# Side-chain swaps in a nanobody against a DUF1851 protein

The target was a DUF1851 domain-containing protein from Gammaproteobacteria: MKKLLITLICMVSISNSANAYEIFKPIDTKETISCWASSFPNYTEIIGYSSLGHIFMKSPSDNAYAVLHPFKKGAKSYGVFENTAQFEKQILQEESFQTFVLNLDHVEQIGKHLGPLKEEEIYIPHPYPFLGGDESIDSYSKGNVWVMLEIVGQFYDVCS

The starting binder was a 126-residue nanobody (VHH): QVQLVESGGGLVQPGGSLRLSCAASGSTFSTSIMGWYRQAPGKQRELVAHITGSGFTIYADSVKGRFTISRDNAKNTVYLQMNSLKPEDTAVYYCNEVVIDGPVLEDSFAEVYVSWGQGTQVTVSS

Co-folded model of the target and the binder:
Amino acid sequence: MKKLLITLICMVSISNSANAYEIFKPIDTKETISCWASSFPNYTEIIGYSSLGHIFMKSPSDNAYAVLHPFKKGAKSYGVFENTAQFEKQILQEESFQTFVLNLDHVEQIGKHLGPLKEEEIYIPHPYPFLGGDESIDSYSKGNVWVMLEIVGQFYDVCS
Amino acid sequence: QVQLVESGGGLVQPGGSLRLSCAASGSTFSTSIMGWYRQAPGKQRELVAHITGSGFTIYADSVKGRFTISRDNAKNTVYLQMNSLKPEDTAVYYCNEVVIDGPVLEDSFAEVYVSWGQGTQVTVSS
């Protein structure tokens, strides 16, 4: 389908295995993660995700950026940037973000255990942290990022 | 303090059935996520099933089609109906309650509270 082809092209062009995230041409928040759209009405675009399932959202009306944390039932806003490349350079590549959000060392260990991610795949802990999971290396599997977002939305009862 | 009390465990032959109950006290039961976990000797505690306040359910692959989780909000009780029991279902079964306090907001994260029961033994053997 055209949506799947666009996603594949964006992911191939980024070639970002060292950064533990994917950036792509904006896709629609409501069409992609409908359970979450009403909670973030201004963030109508998704521009990427981390290997652990954080969702990078954009408000196109004022170029504001936020990061959705599915397992914490919330998002952190980062303010306004000229474009996604500036957001990436100043936030996604910043050392504390890479350490505490992207969790690069943890993701490296998971990757040694499970192997690399395919298109639209992330590492998913079982059980989810909000259900009492400990996020140990052995607790992870690979799964589809959008399916994970829907399931977590069901647990939070935000899909209705 | 939330207290969770499991009951209904016991000894049963393979192919048999049991129904576990978990009564919750001192909680806002109707909106909580209720669950069943199990732990066999020398093994890690593993998920069996979860049910949300709205009735959304998740099951471990090993129990799908054999086990059913349900809740009765009037009685503050969650149930696990276990059918077609196998020796590998032998474990201590634990009830848990997850309360997620807080709305979905920008620049705010919800508080999460997890409580566990004491467990009930299920033994499946001939």

The site had two main parts. One was a largely hydrophobic helical surface around target F130, L131 and F155, met by residues from all three of the nanobody's CDR loops. The other was a strand running from target K73 to S77, flanked by H69, K72, W36, F40 and Y43, along which the long CDR3 lay.

Residues are numbered sequentially along each chain, without an antibody numbering scheme. Every structure and outcome described here was computed rather than measured.

## D107L

Swapping aspartate for leucine in CDR3, D107L, was predicted to impair binding relative to the starting design. The aspartate had paired its backbone with target A75 and hydrogen-bonded to both the backbone and side chain of S77. Leucine only grazed these residues, and binder E106 lost its hydrogen bond to target Y43 and its contact with S77. A nonpolar side chain probably could not anchor this stretch of the loop.

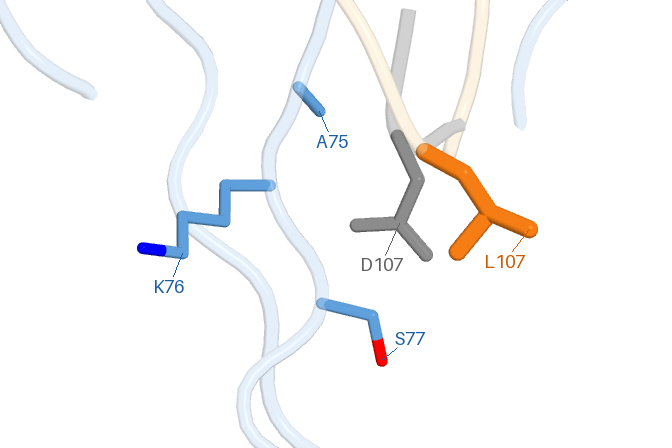
D107L is shown beside target A75, K76 and S77, with the old side chain gray, the new one orange and target residues blue. In every panel, a dashed line is a polar contact in that particular model; the description keeps to bonds found in a majority of the models.

## F109N

The candidate carrying F109N in CDR3 ranked worse than the start. Phenylalanine had rested against target H69, K72, G74 and A75, whereas the small, polar asparagine reached only K72. Binder D107 also eased away from target S77, and a new contact between binder I58 and target I151 evidently did not compensate.

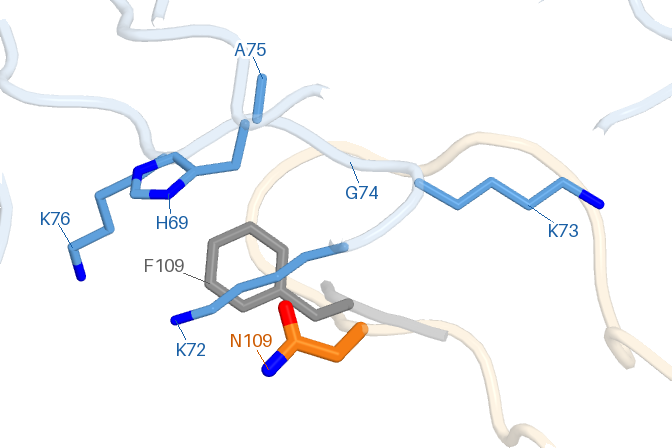
F109N is shown with target H69 and K72 through K76.

## F109P

With F109P, the nanobody was far less likely to bind, by the model. No reliable complex emerged, so the fate of the ring's former contacts could not be followed. Proline lacks an aromatic ring and restricts the backbone, and either property might have unsettled the loop beside the target strand.

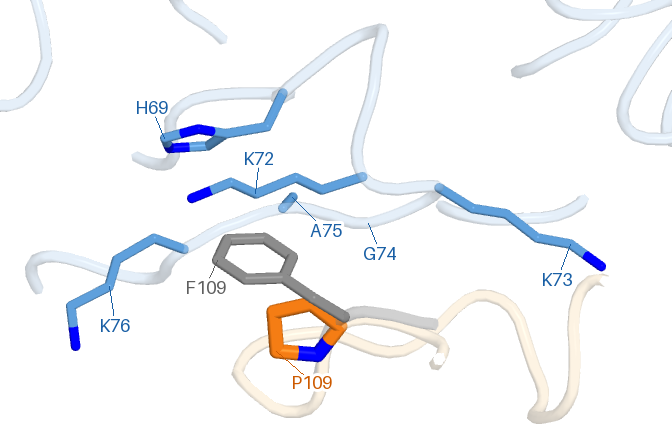
F109P is shown near target H69, K72, G74 and A75.

## F109E

The calculation strongly disfavored F109E. Glutamate lay against target K72 and formed a salt bridge with it, but gave up H69, G74 and A75. The changes elsewhere matched those seen with asparagine. Pairing with the lysine's charge appeared to be a poor exchange for the surface that the ring had covered.

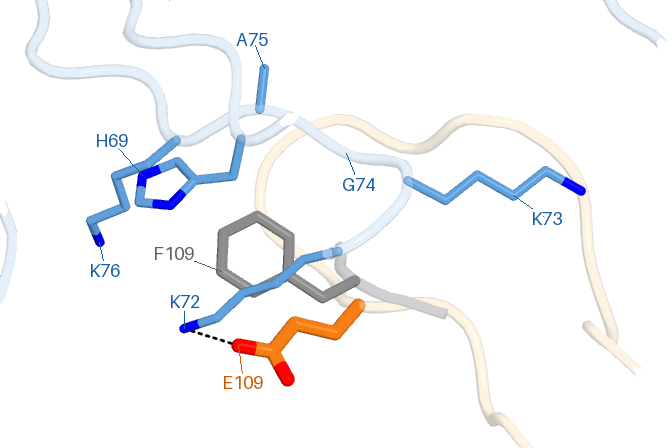
F109E is shown with target K72 and its neighbors, including H69 and A75.

## F109L

Leucine at the same position, F109L, came out far behind in the prediction. It touched the same target residues as phenylalanine, but binder D107 lost a hydrogen bond to target S77 and binder E106 lost contact with that serine. Meanwhile, binder S108 gained backbone pairing with target A75, and binder V98 reached target F130. Hydrophobicity alone seemed insufficient, although these mixed changes did not explain why leucine fared worse than asparagine.

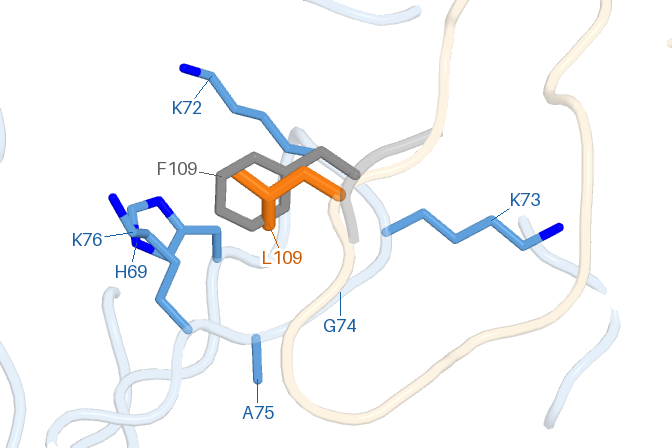
F109L is shown against target H69 and the stretch from K72 to K76.

## N96M

At the base of CDR3, N96M ranked about the same as the start. Asparagine had only brushed target L131, while methionine settled against it. The pairing of two hydrophobic side chains brought no clear predicted benefit, and the swap was not kept.

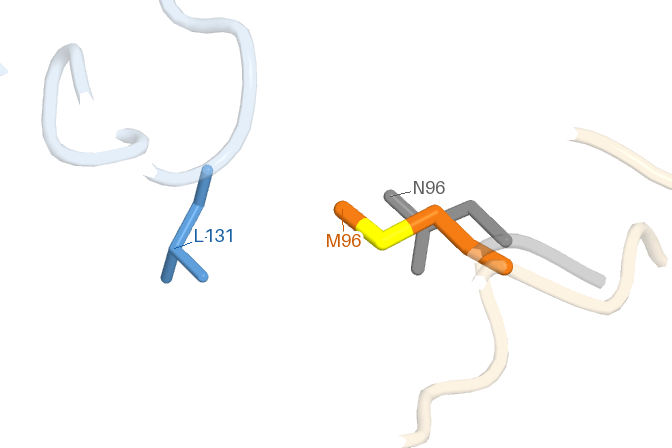
N96M is shown beside target L131.

## F109W

The F109W swap left predicted binding essentially unchanged. Tryptophan preserved the contacts with target H69, K72, G74 and A75, although binder D107 sat less closely against target S77. As the only tolerated replacement among those tried here, it suggested that this patch suited a flat aromatic ring. The starting design remained the running best.

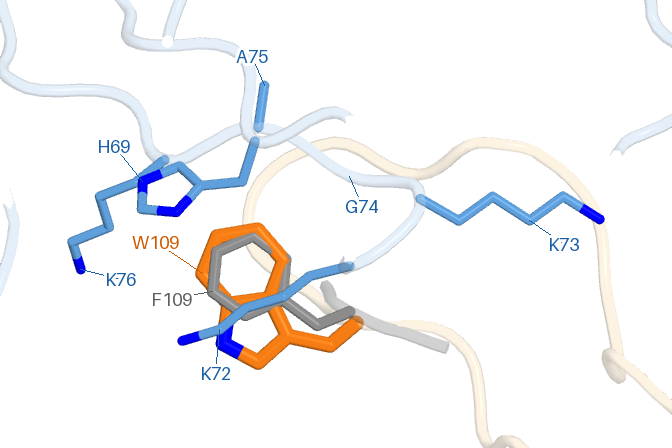
F109W is shown alongside target H69, K72, G74 and A75.

## P103G/L105A

The paired CDR3 swaps P103G/L105A were predicted to improve binding, and this candidate became the running best. Glycine, like proline before it, scarcely met target K73. Alanine lacked leucine's backbone pairing with target A75 and made only glancing contacts with S39, F40, G74 and A75.

The gains appeared at the intervening binder residue, V104, which formed a backbone hydrogen bond with target K73 and reached V158 while losing F40. A more flexible, less bulky loop may have settled more easily into the site, but neither swap was tested alone, so neither could be given the credit.

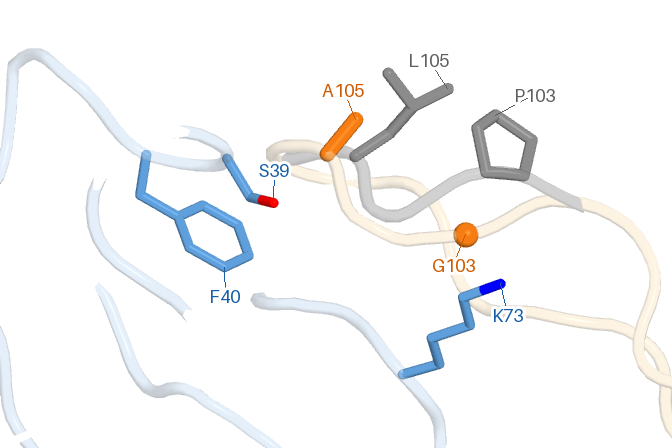
P103G/L105A is shown with target S39, F40 and K73.

## I58V

In CDR2, I58V came out level with the running best in the prediction and was not carried forward. Both side chains leaned on target F155, which suggested that isoleucine's extra carbon contributed little.

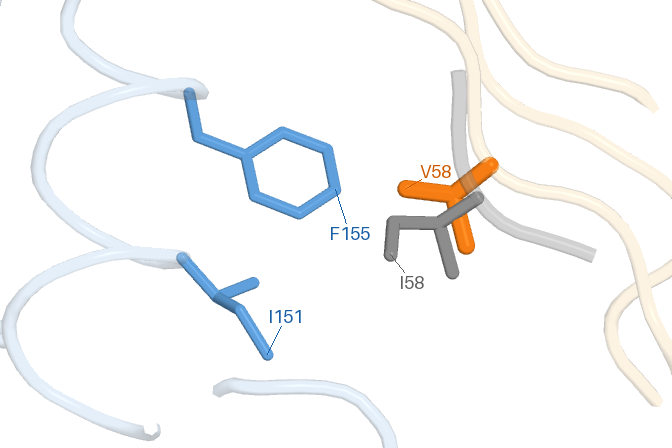
I58V is shown near target I151 and F155.

## G102R

The calculation disfavored the CDR3 swap G102R. Arginine retained glycine's backbone hydrogen bond to target K73 but added no contact of its own. Binder V104 lost its backbone pairing with K73 and returned to target F40, while binder A105 paired with target A75. The loop thus partly resumed its earlier arrangement, perhaps because a side chain restricted conformations open to glycine.

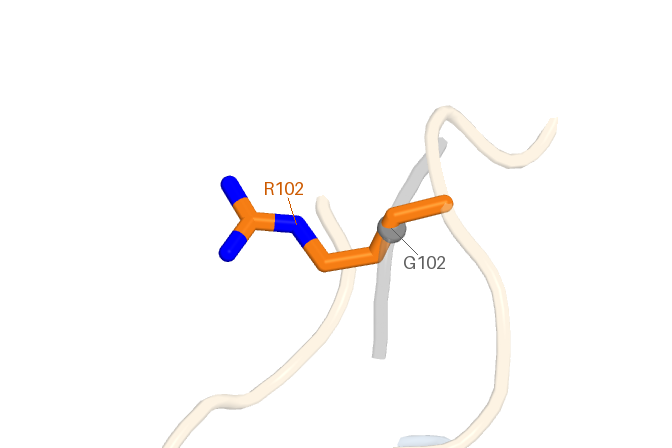
G102R is shown with no target residue close enough to be drawn.

## F56W/A110D

Combining swaps in CDR2 and CDR3, F56W/A110D ranked far worse than the running best. Binder F56 had lain against target Q154 and F155, while binder A110 had paired its backbone with target K72 and touched K73. The candidate could not be placed on the target with confidence. Either a bulkier ring or a charge beside the paired backbones could have been responsible, and their effects could not be separated.

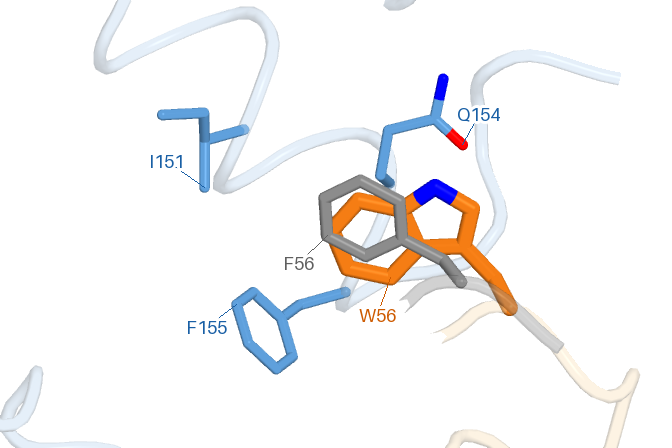
F56W is shown with target I151, Q154 and F155.

## I33Y/S108D

The model judged I33Y/S108D much less likely to bind. In CDR1, I33 had contacted target L131 and F155, whereas S108 in CDR3 had only skimmed target K73, G74 and A75. No dependable binding geometry was obtained. Crowding of the hydrophobic surface by tyrosine was plausible, but an effect of the aspartate could not be excluded.

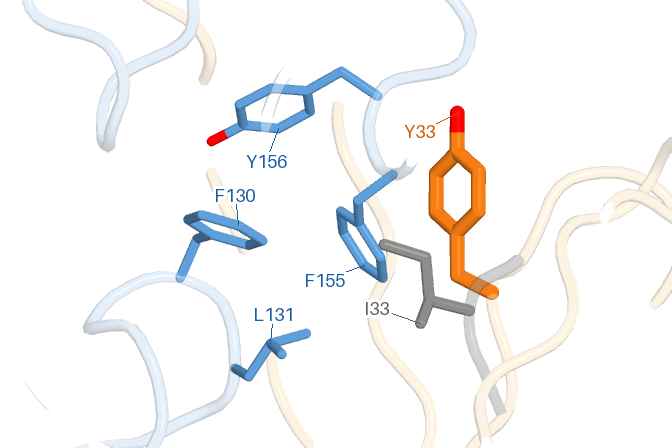
I33Y is shown among target F130, L131, F155 and Y156.

## D107V

The D107V candidate came out behind in the prediction. Valine lost the aspartate's hydrogen bonds to target A75 and S77, keeping only a faint contact with A75. Binder E106 also drew away from target Y43 and S77, and binder V104 from target V158. Together with the leucine result, this suggested that polar anchoring at position 107 supported the neighboring loop.

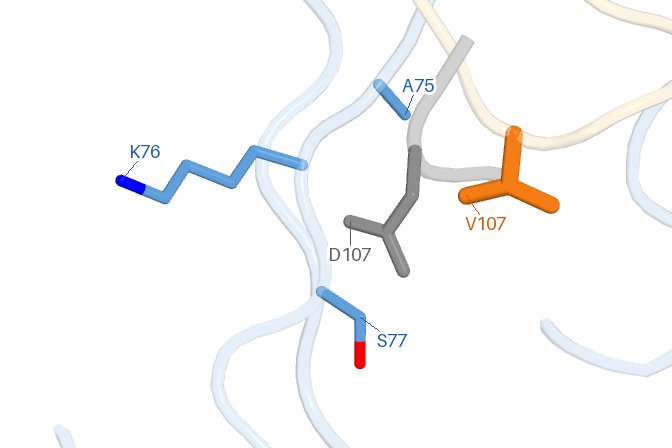
D107V is shown next to target A75, K76 and S77.

## I33Y/V98I

The combination I33Y/V98I was predicted to impair binding severely. Tyrosine stayed against target F155 and hydrogen-bonded to its backbone but lost L131, which binder position 98 touched both before and after. Other losses were binder Y37's contact with target P127, binder N96's hydrogen bond to the L131 backbone, and binder V114's contact with target G132. Both candidates containing Y33 had fared very poorly, casting suspicion on the tyrosine without isolating it.

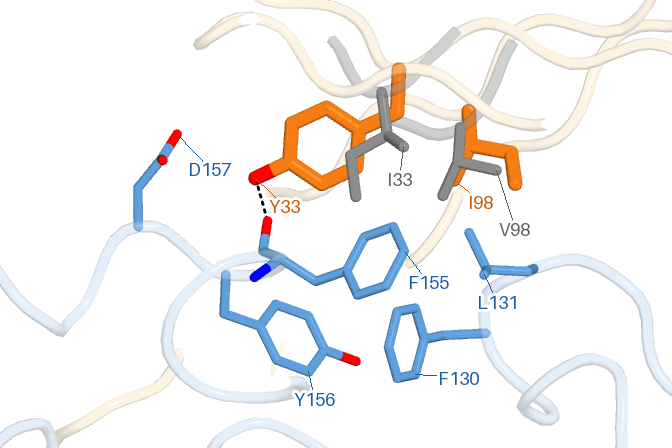
I33Y/V98I is shown with target F130, L131 and F155 through D157.

## V114I

Near the end of CDR3, V114I ranked better and joined P103G/L105A in the running best. Valine had touched target G132, whereas the longer isoleucine lay against L131. Binder N96 lost its hydrogen bond to the L131 backbone. Leucine offers more nonpolar surface than glycine, and the new hydrophobic contact probably outweighed that loss.

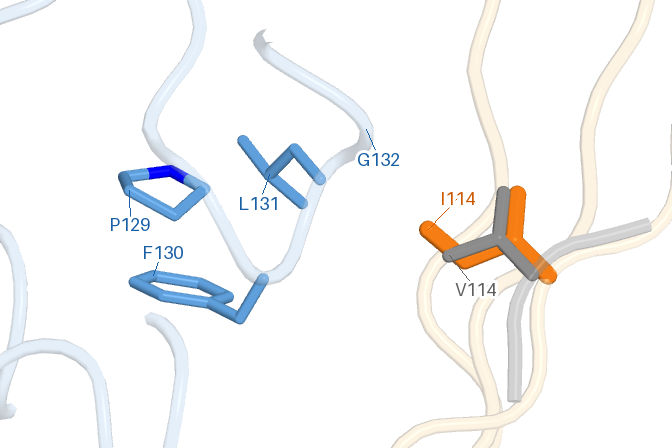
V114I is shown beside target P129, F130, L131 and G132.

## V112P

The calculation favored the nearby swap V112P, which was also carried forward. Proline kept valine's contact with target F130. Elsewhere, binder I100 gained a backbone hydrogen bond and close contact with target K73, and binder V104 reached target W36. V104 lost its own backbone pairing with K73, and binder E106 lost a hydrogen bond to target S77. Proline may have stiffened CDR3 in a useful shape while presenting a nonpolar ring to F130.

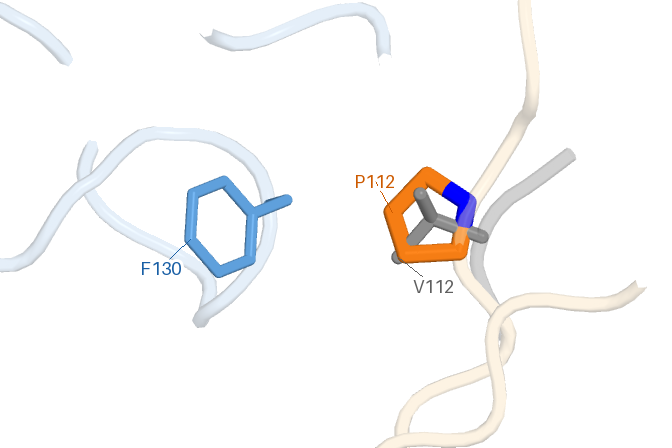
V112P is shown against target F130.

## G102S

The G102S candidate fell far behind the running best in the prediction. Serine lost glycine's backbone hydrogen bond to target K73 and hardly reached that residue. Binder I100 also lost its bond to K73, although binder D101 gained one. As with arginine, adding a side chain rearranged the bonding around this lysine, suggesting that the loop depended on glycine's backbone freedom.

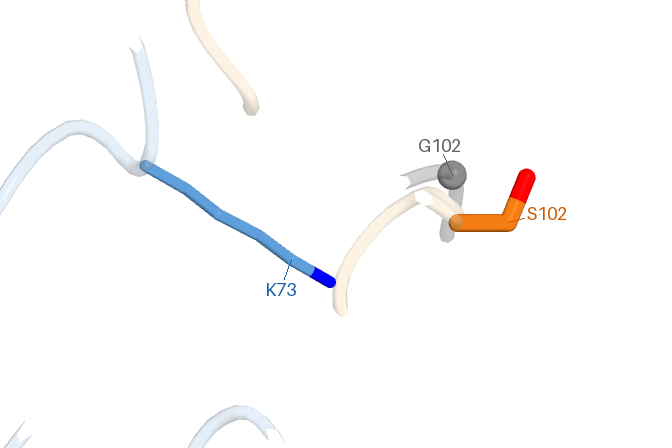
G102S is shown near target K73.

## I114S

With I114S, the nanobody was less likely to bind, by the model, and the running best stood. Isoleucine had rested on target L131, but the short, polar serine made no lasting contact with the target. This supported the inference that hydrophobic reach mattered at position 114.

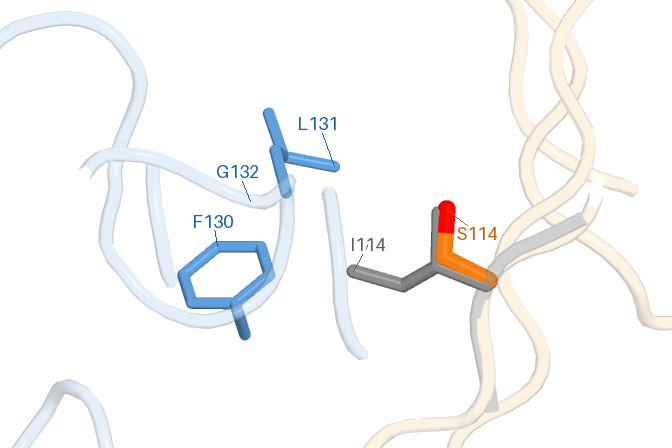
I114S is shown with target F130, L131 and G132.

## P103G/L105A/V112P/V114I

The best design overall carried P103G/L105A/V112P/V114I, ranked far better than the start and had a confidently predicted interface.

Its sequence was: QVQLVESGGGLVQPGGSLRLSCAASGSTFSTSIMGWYRQAPGKQRELVAHITGSGFTIYADSVKGRFTISRDNAKNTVYLQMNSLKPEDTAVYYCNEVVIDGGVAEDSFAEPYISWGQGTQVTVSS

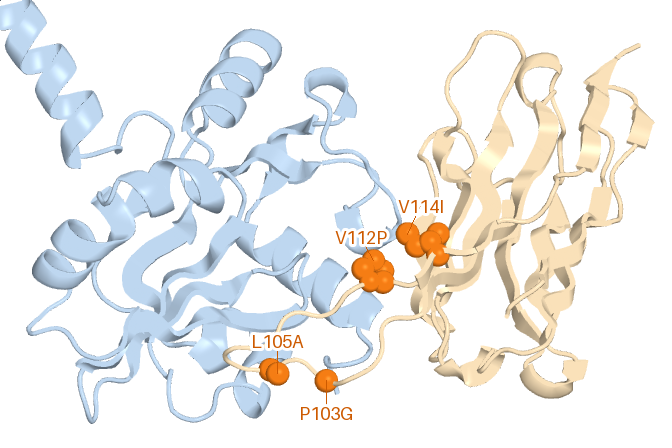
The whole final complex is shown with the target pale blue, the binder pale orange and the side chains that differ from the start as orange spheres.

On the target's helical surface, the predictions favored largely hydrophobic coverage. Binder I33, H50, V98 and I114 surrounded target L131, and binder I100 and P112 met target F130. Binder I33, H50, T52, F56 and I58 covered target F155, with binder S54 hydrogen-bonded to target D157 nearby. Isoleucine was preferred to valine or serine at 114, and proline to valine at 112, while positions 58 and 96 tolerated the swaps tried.

Along the target strand, the predictions favored a CDR3 held by hydrogen bonds. The backbones of binder I100 and G102 engaged target K73, those of binder A105 and D107 paired with target A75 in the final model, and that of binder A110 paired with target K72. Binder V104 and E106 covered the adjoining patch around target W36, F40 and Y43. The preferred residues were a hydrogen-bonding aspartate at 107, an aromatic at 109, glycine at 102, and the small G103/A105 pair taken together.

The calculations argued against aliphatic side chains at binder position 107, nonaromatic ones at 109 even when a salt bridge formed, and replacing G102. Larger rings at 33 and 56 also warranted caution, although they were disfavored only in combination with other swaps and were never tried alone.